# Minibinder mutations against a Dyadobacter UPF0278 family DNA-binding protein

Target sequence: MDQLDSFDRDIHSMTGFIENIENALALLSLDCNADPAVYAELVRNKMDYAGLLEDVKKKREAYIVSRQQNATGKATAATKKEYDRRNKAYLSTRSNYLKPGDN

Starting binder: MEFFEDMSPEELEEFFEEREEEVIERAERVIRRRRRSGSSSSEDDAIISLLESLISQLREFRREKVYFFLRHGFDPFELLFFFMLVVFAFL

Predicted structure:
């Protein structure tokens, strides 16, 4: 899959999730029995997703610039190293969040 | 088992899918209950539409969530927590 297509798909998906959060917030604002803590958490989630979406857009722009400059360069082993590092970090940080199991 | 750090992306995807199906099932029960109540409110229709949109979006995004985390540092289990909050809000 083309890397630019991958960015565009990710941006589309994140935009859709943000729209769903906005729709949930709108419905909760009409509900006089809505729990304020749930509303506040959804606002926090919206802000977090919006931040991540901006980061993805920045990565996309950086990729476009790099591709234009990459007429003299090529994708590096750092891309694979970055994926390996993120996978390892994800598993480390999730062990405290998810219930651990025995092996 | 006391560790998740040795899970492959494929194993994490399977674990996530199992949790996702549980949350989707609860959301579908809310949808059925609100349809059965006979409520004519546009509010119920909007809640049903939201839940159906979330279910559809989670299923479409399902296989990409682990790779999405690897690409962007996004925690896919926060999506499940968000979905659970919406289901709780509209029980």
């Amino acid at each position: 899959m083309d890397q630019l297509d991958s960015f565009d798909r990710d941006i589309h998906s994140m935009t859709g999730f943000i729209e769903n959060i906005e729709n949930a917030l709108a419905l909760l604002s009409l509900d006089c029995n809505a729990d304020p803590a749930v509303y506040a958490e959804l606002v926090r989630n919206k802000m977090d997703y919006a931040g991540l979406l901006e980061d993805v857009k920045k990565k996309r722009e950086a990729y476009i610039v790099s591709r234009q400059q990459n007429a003299t360069g090529k994708a590096t082993a750092a891309t694979k190293k970055e994926y390996d590092r993120r996978n390892k970090a994800y598993l480390s940080t999730r062990s405290n969040y998810l219930k651990p199991g025995d092996n | 088992m006391e560790f998740f750090e040795d899970m492959s992306p494929e194993e994490l995807e399977e674990f996530f899918e199992e949790r996702e199906e549980e949350v989707i099932e609860r959301a579908e029960r809310v949808i059925r209950r609100r349809r059965r109540s006979g409520s004519s409110s546009s509010e119920d229709d909007a809640i049903i539409s939201l839940l159906e949109s979330l279910i559809s979006q989670l299923r479409e995004f399902r296989r990409e969530k682990v790779y999405f985390f690897l690409r962007h540092g996004f925690d896919p289990f926060e999506l499940l927590f968000f979905f659970m909050l919406v289901v709780f809000a509209f029980l």

All structures and binding outcomes described here are computational predictions, not measurements.

## The surface around target F17 and N20

The first candidate is Q57N+F82V. Binder Q57 lies against target F17 and hydrogen-bonds to N20 and the S13 backbone, while binder F82 contacts target I21 and L42. The pair is predicted to be strongly beneficial and becomes the parent, the design on which further mutations are made. N57 moves its backbone-directed bond to target G16, and V82 meets target I21 and N45. The shorter side chains may let the binder settle differently, as its L79 backbone now bonds to target Y49, but neither mutation can be credited alone.

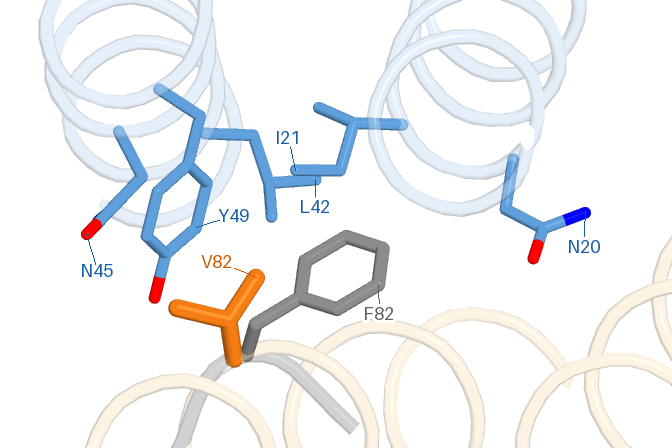
F82V near target I21, L42 and N45, with the old side chain gray, the new one orange and target residues blue. Throughout, dashed lines are the polar contacts of just the one model drawn; the text follows the consensus of the predictions, so the two can differ.

L50F+S53T+L79I alters L50, which covers target N20, N23, A24 and L27; S53, which hydrogen-bonds to target N20; and L79, which rests on target F17 and Y49. The predicted effect is severely damaging. F50 keeps the same partners, but T53 loses the hydrogen bond and I79 has no stable contact. The β-branched replacements may fit poorly here.

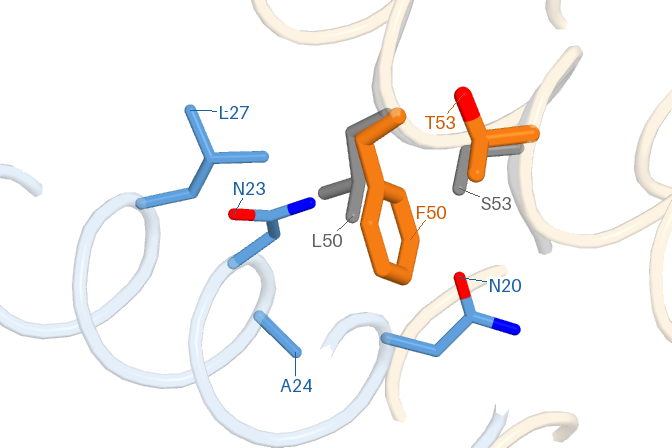
L50F and S53T beside target N20, N23, A24 and L27.

In N57M+F83S+F90Y, the original N57 bonds to target G16 and N20, F83 contacts target F17 and N20, and F90 covers target A24, L27 and L28. This candidate is predicted to be highly deleterious. M57 retains only target F17, and S83 and Y90 merely graze the surface, suggesting a cost in both hydrogen bonding and nonpolar burial.

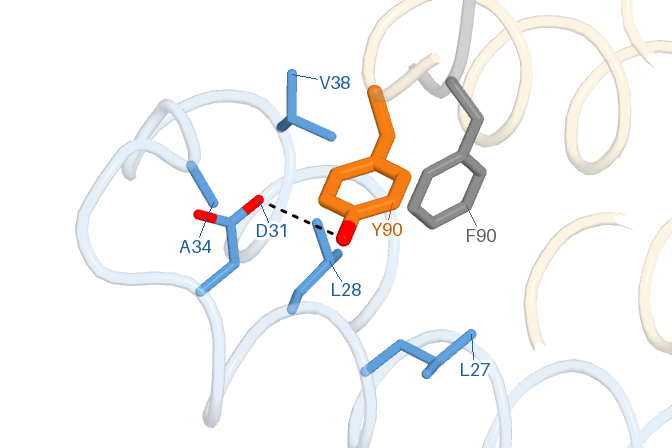
F90Y with target L27, L28 and V38.

E60D+H72Q+L79A changes E60, which brushes target H12; H72, which contacts target D10 and V56; and L79, on target F17 and Y49. It is predicted to be damaging. Q72 preserves the histidine's contacts, including a hydrogen bond to target D10, and D60 is disengaged. A79 no longer reaches target Y49, a plausible source of the decline.

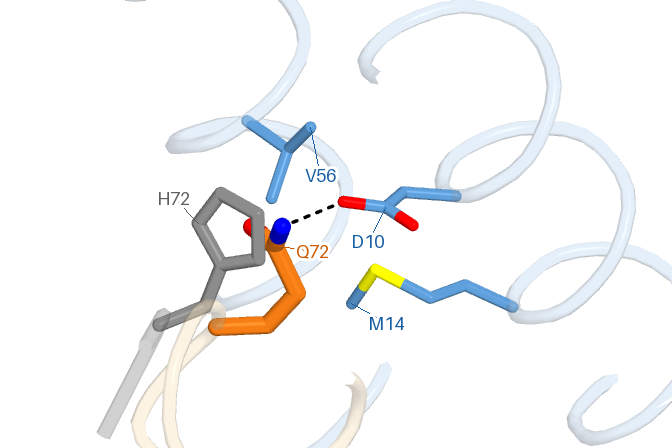
H72Q among target D10, M14 and V56.

L50V+E78D+F90L shortens L50 and F90, which share target A24 and L27, and E78, which sits loosely by target R44, N45 and Y49. The combination is predicted to be very deleterious. V50 and L90 both lose target A24, D78 remains peripheral, and binder N57 loses its hydrogen bonds. Underfilling this patch may displace the binder.

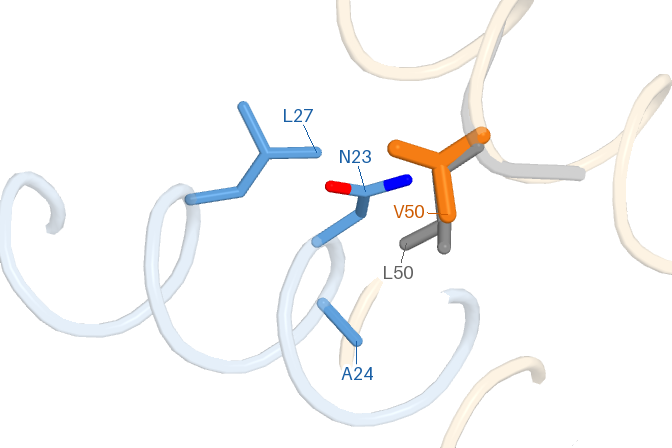
L50V facing target N23, A24 and L27.

N57D+F68M+F69W replaces the asparagine bonded to target G16 and N20, and the phenylalanines on target D10 and F17, respectively. Predicted binding suffers heavily. D57 keeps only its bond to target N20, M68 adds target M14, and W69 makes glancing contacts. Aspartate lacks the amide hydrogen donor, which probably explains the lost bond to the target G16 backbone.

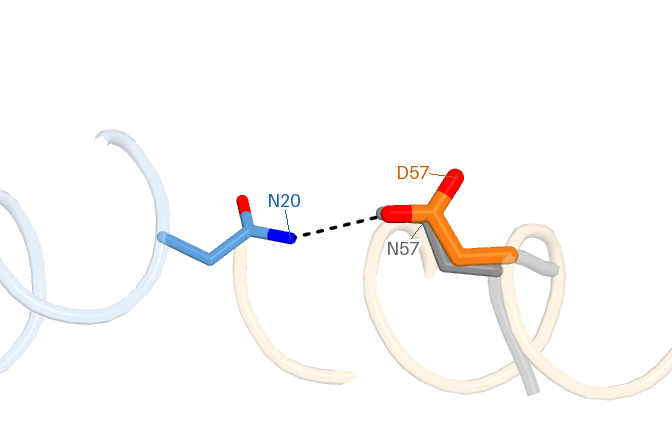
N57D next to target N20.

## Target A24 and L27, and the patch near R9

L50D+L54M+E78I puts a charge at L50, which spans target N20 to L27, and changes L54 and E78, only lightly engaged near target N20 and N45. The set is predicted to be strongly damaging. D50 keeps target N23 and L27, M54 reaches target N23 and A24, and I78 stays marginal. Binder S53, N57 and L79 lose hydrogen bonds, perhaps because a carboxylate on this partly nonpolar surface forces a shift.

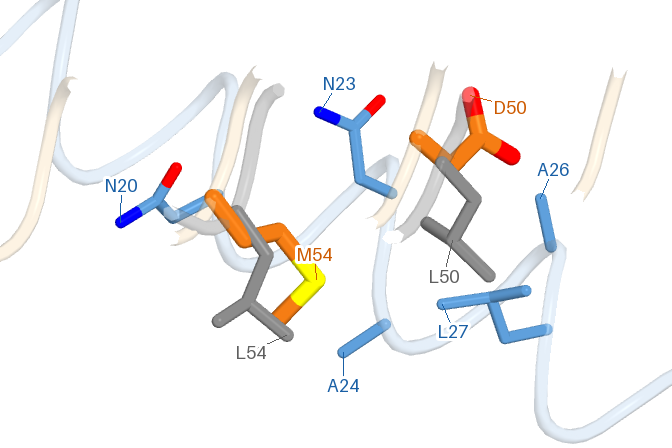
L50D and L54M along target N20, N23, A24 and L27.

Next is H72K+F83W+F90M, at residues touching target D10 and V56, F17 and N20, and the A24 to L28 patch, respectively. It is predicted to be markedly deleterious. K72 forms a salt bridge with target D10, but M90 holds only target L27. W83 spreads over target N20 and A24 as binder L50 loses them, suggesting that the larger ring crowds the leucine out.

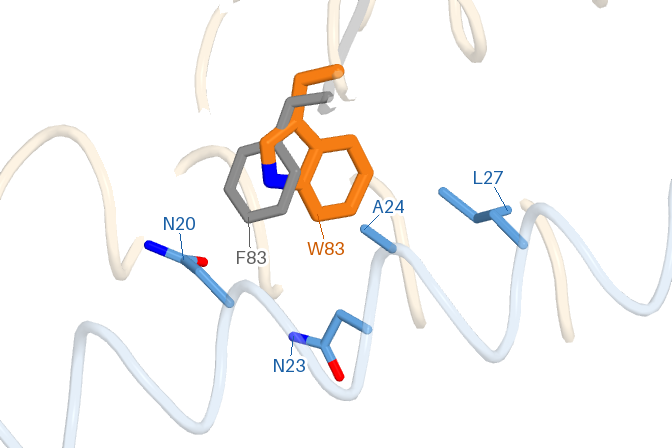
F83W against target N20, N23, A24 and L27.

F61D+F90I removes one ring that skims target R9 and S13 and another that covers target A24, L27 and L28. The pair is predicted to be severely damaging. No reliable bound arrangement emerges, so contacts cannot explain the result.

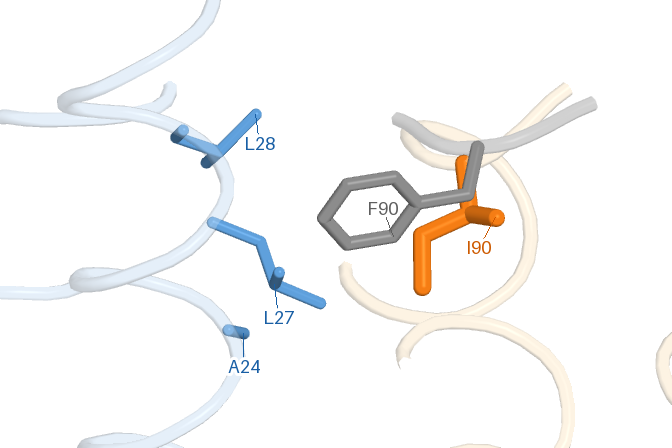
F90I overlaid on the parent's pose, near target A24, L27 and L28.

L54R+E64K+F68M affects L54, close to target N20; E64, salt-bridged to target R9; and F68, on target D10. The prediction is again highly deleterious, and the binder cannot be placed with confidence. Repulsion between binder K64 and target R9 is one possible cause.

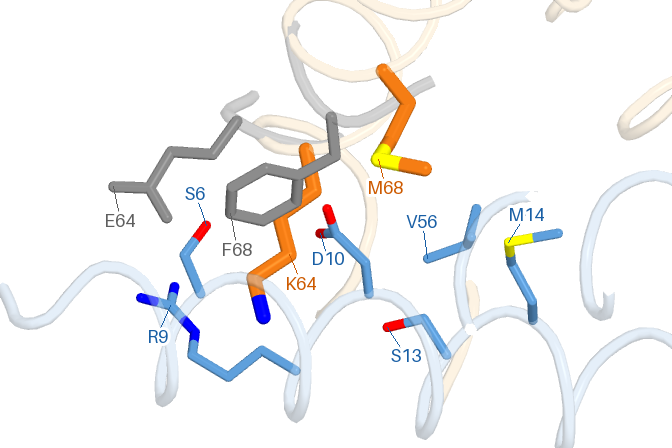
F68M and E64K overlaid on the parent's pose, near target R9, D10 and M14.

L50V+F61R+F83L trims L50 and F83, both in contact with target N20, and replaces F61 at the edge of target R9 and S13. These mutations are predicted to be very damaging. The complex is too uncertain to interpret, leaving reduced packing and charge repulsion as conjectures.

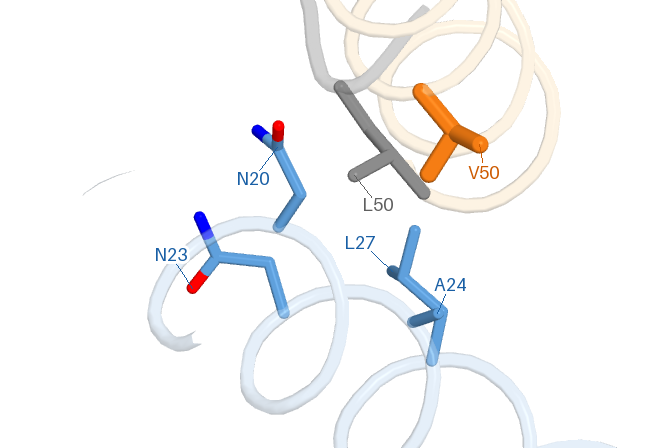
L50V overlaid on the parent's pose, by target N20, N23, A24 and L27.

F61Q+F69W+L79W changes the lightly engaged F61 and enlarges F69 and L79, which both rest on target F17. The candidate is predicted to be strongly deleterious. Its position on the target is unresolved, though the tryptophans may be too bulky to share this surface.

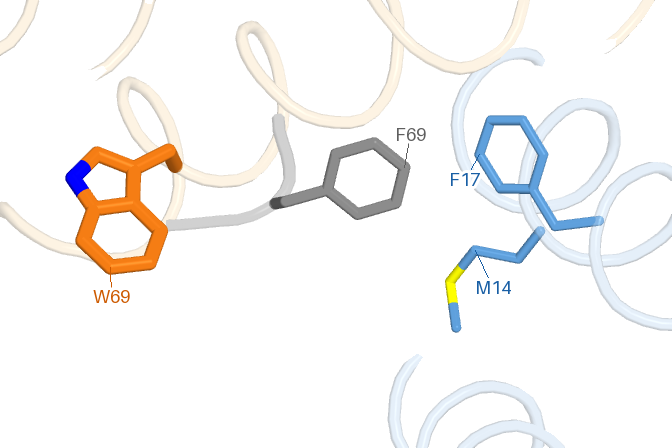
F69W overlaid on the parent's pose, by target M14 and F17.

F83L+F90Y substitutes the phenylalanine on target F17 and N20 and the one on target A24, L27 and L28. Together they are predicted to be highly damaging. L83 only brushes target F17, and binder Y90 keeps just target L28. Lost ring area and an added hydroxyl could each weaken the fit.

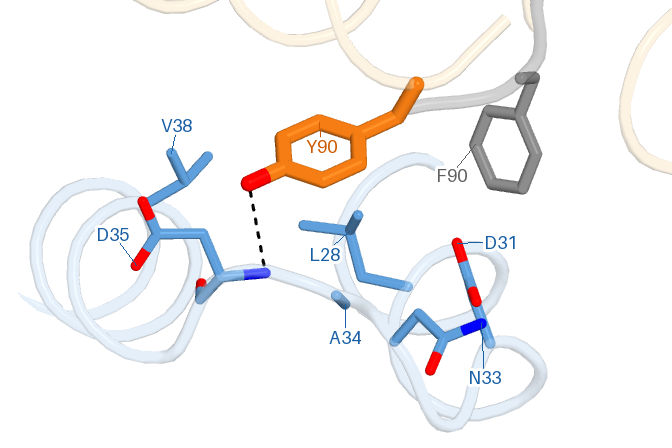
F90Y near target L28, D31, A34 and V38.

## The acidic residues D10, E41 and D48 of the target

K65R+R71A alters K65, which grazes target F17, and R71, which forms a salt bridge with target D10. It is predicted to be deleterious. R65 makes no lasting contact, while A71 meets target Y90 and bonds through its backbone to target K59. These gains apparently do not offset the lost ion pair and the loosening of binder L79 from target Y49.

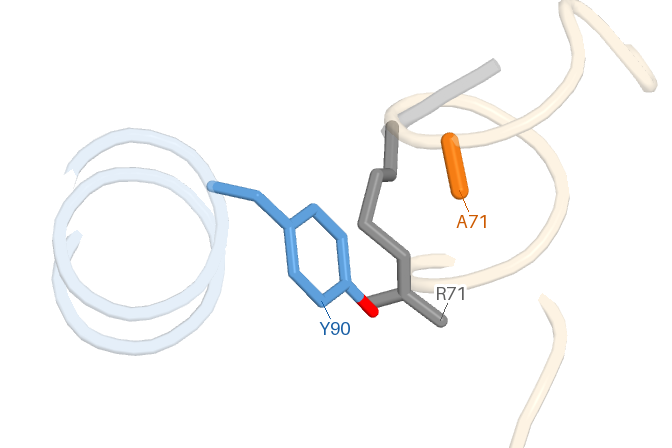
R71A beside target Y90.

E60D+V86E changes E60, at the margin of target H12, and V86, seated on target A24 and L42. The predicted effect is severely deleterious. D60 has no steady partner, and E86 keeps target L42 but approaches target E41. Repulsion between these carboxylates may drive the accompanying shift, in which binder L79 loses its bond to target Y49.

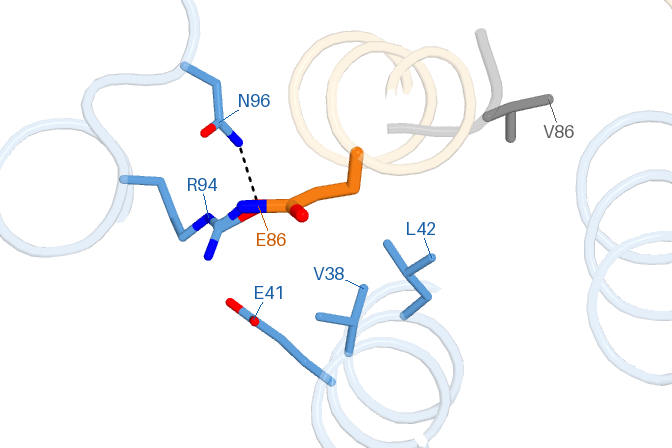
V86E with target V38, E41 and L42.

I47V+E60A+E78R modifies residues with only faint contacts: I47 by target L27, E60 by target H12, and E78 by target R44, N45 and Y49. This candidate is predicted to be advantageous and becomes the parent. V47 and A60 remain peripheral, whereas R78 hydrogen-bonds to target N45 and forms a salt bridge with target D48. Charge complementarity is the likeliest explanation, although E78R is not tested alone and binder F68 and F69 also gain target L52.

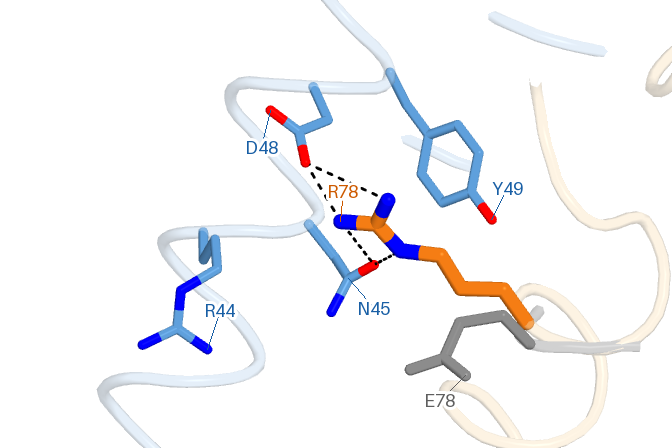
E78R among target R44, N45, D48 and Y49.

R62F+L70I+L79I replaces R62, which has no consistent partner; L70, on target Y97; and L79, on target F17 and Y49. Relative to the new parent, it is predicted to be strongly damaging. Neither F62 nor I70 engages the target, and I79 keeps its packing but loses the backbone hydrogen bond. Branching near the backbone may disturb how these helices sit.

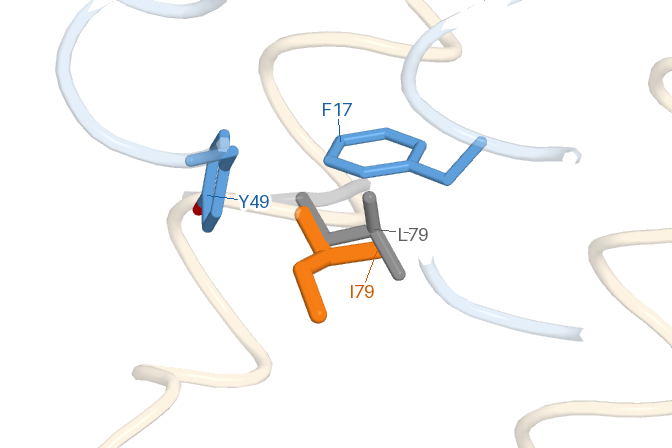
L79I against target F17 and Y49.

## The interface as a whole

The best design carries Q57N+F82V and I47V+E60A+E78R, which together are predicted to be strongly advantageous over the start.

Final binder: MEFFEDMSPEELEEFFEEREEEVIERAERVIRRRRRSGSSSSEDDAVISLLESLISNLRAFRREKVYFFLRHGFDPFRLLFVFMLVVFAFL

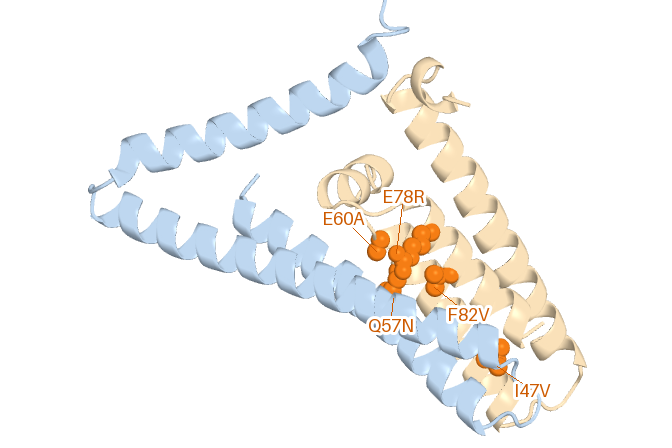
The final complex, with the target pale blue, the binder pale orange and side chains that differ from the start as orange spheres.

Because every candidate combines mutations, preferences at single positions are inferences. The predictions favor a closely fitted hydrophobic face: binder L50 and F90 around target A24, binder L79 and F83 on target F17, binder F68 and F69 on target M14 and L52, and compact valines at binder positions 82 and 86. Polar contacts appear to align this face. Binder S53 and N57 bond to target N20, the same asparagine reaches the target G16 backbone, the binder L79 backbone bonds to target Y49, and binder R78 pairs with target D48.

The predictions disfavor candidates that put acids at binder positions 50, 57 or 86, resize the binder's main hydrophobic side chains, replace its L79 with isoleucine, or exchange its F90 for tyrosine or an aliphatic residue.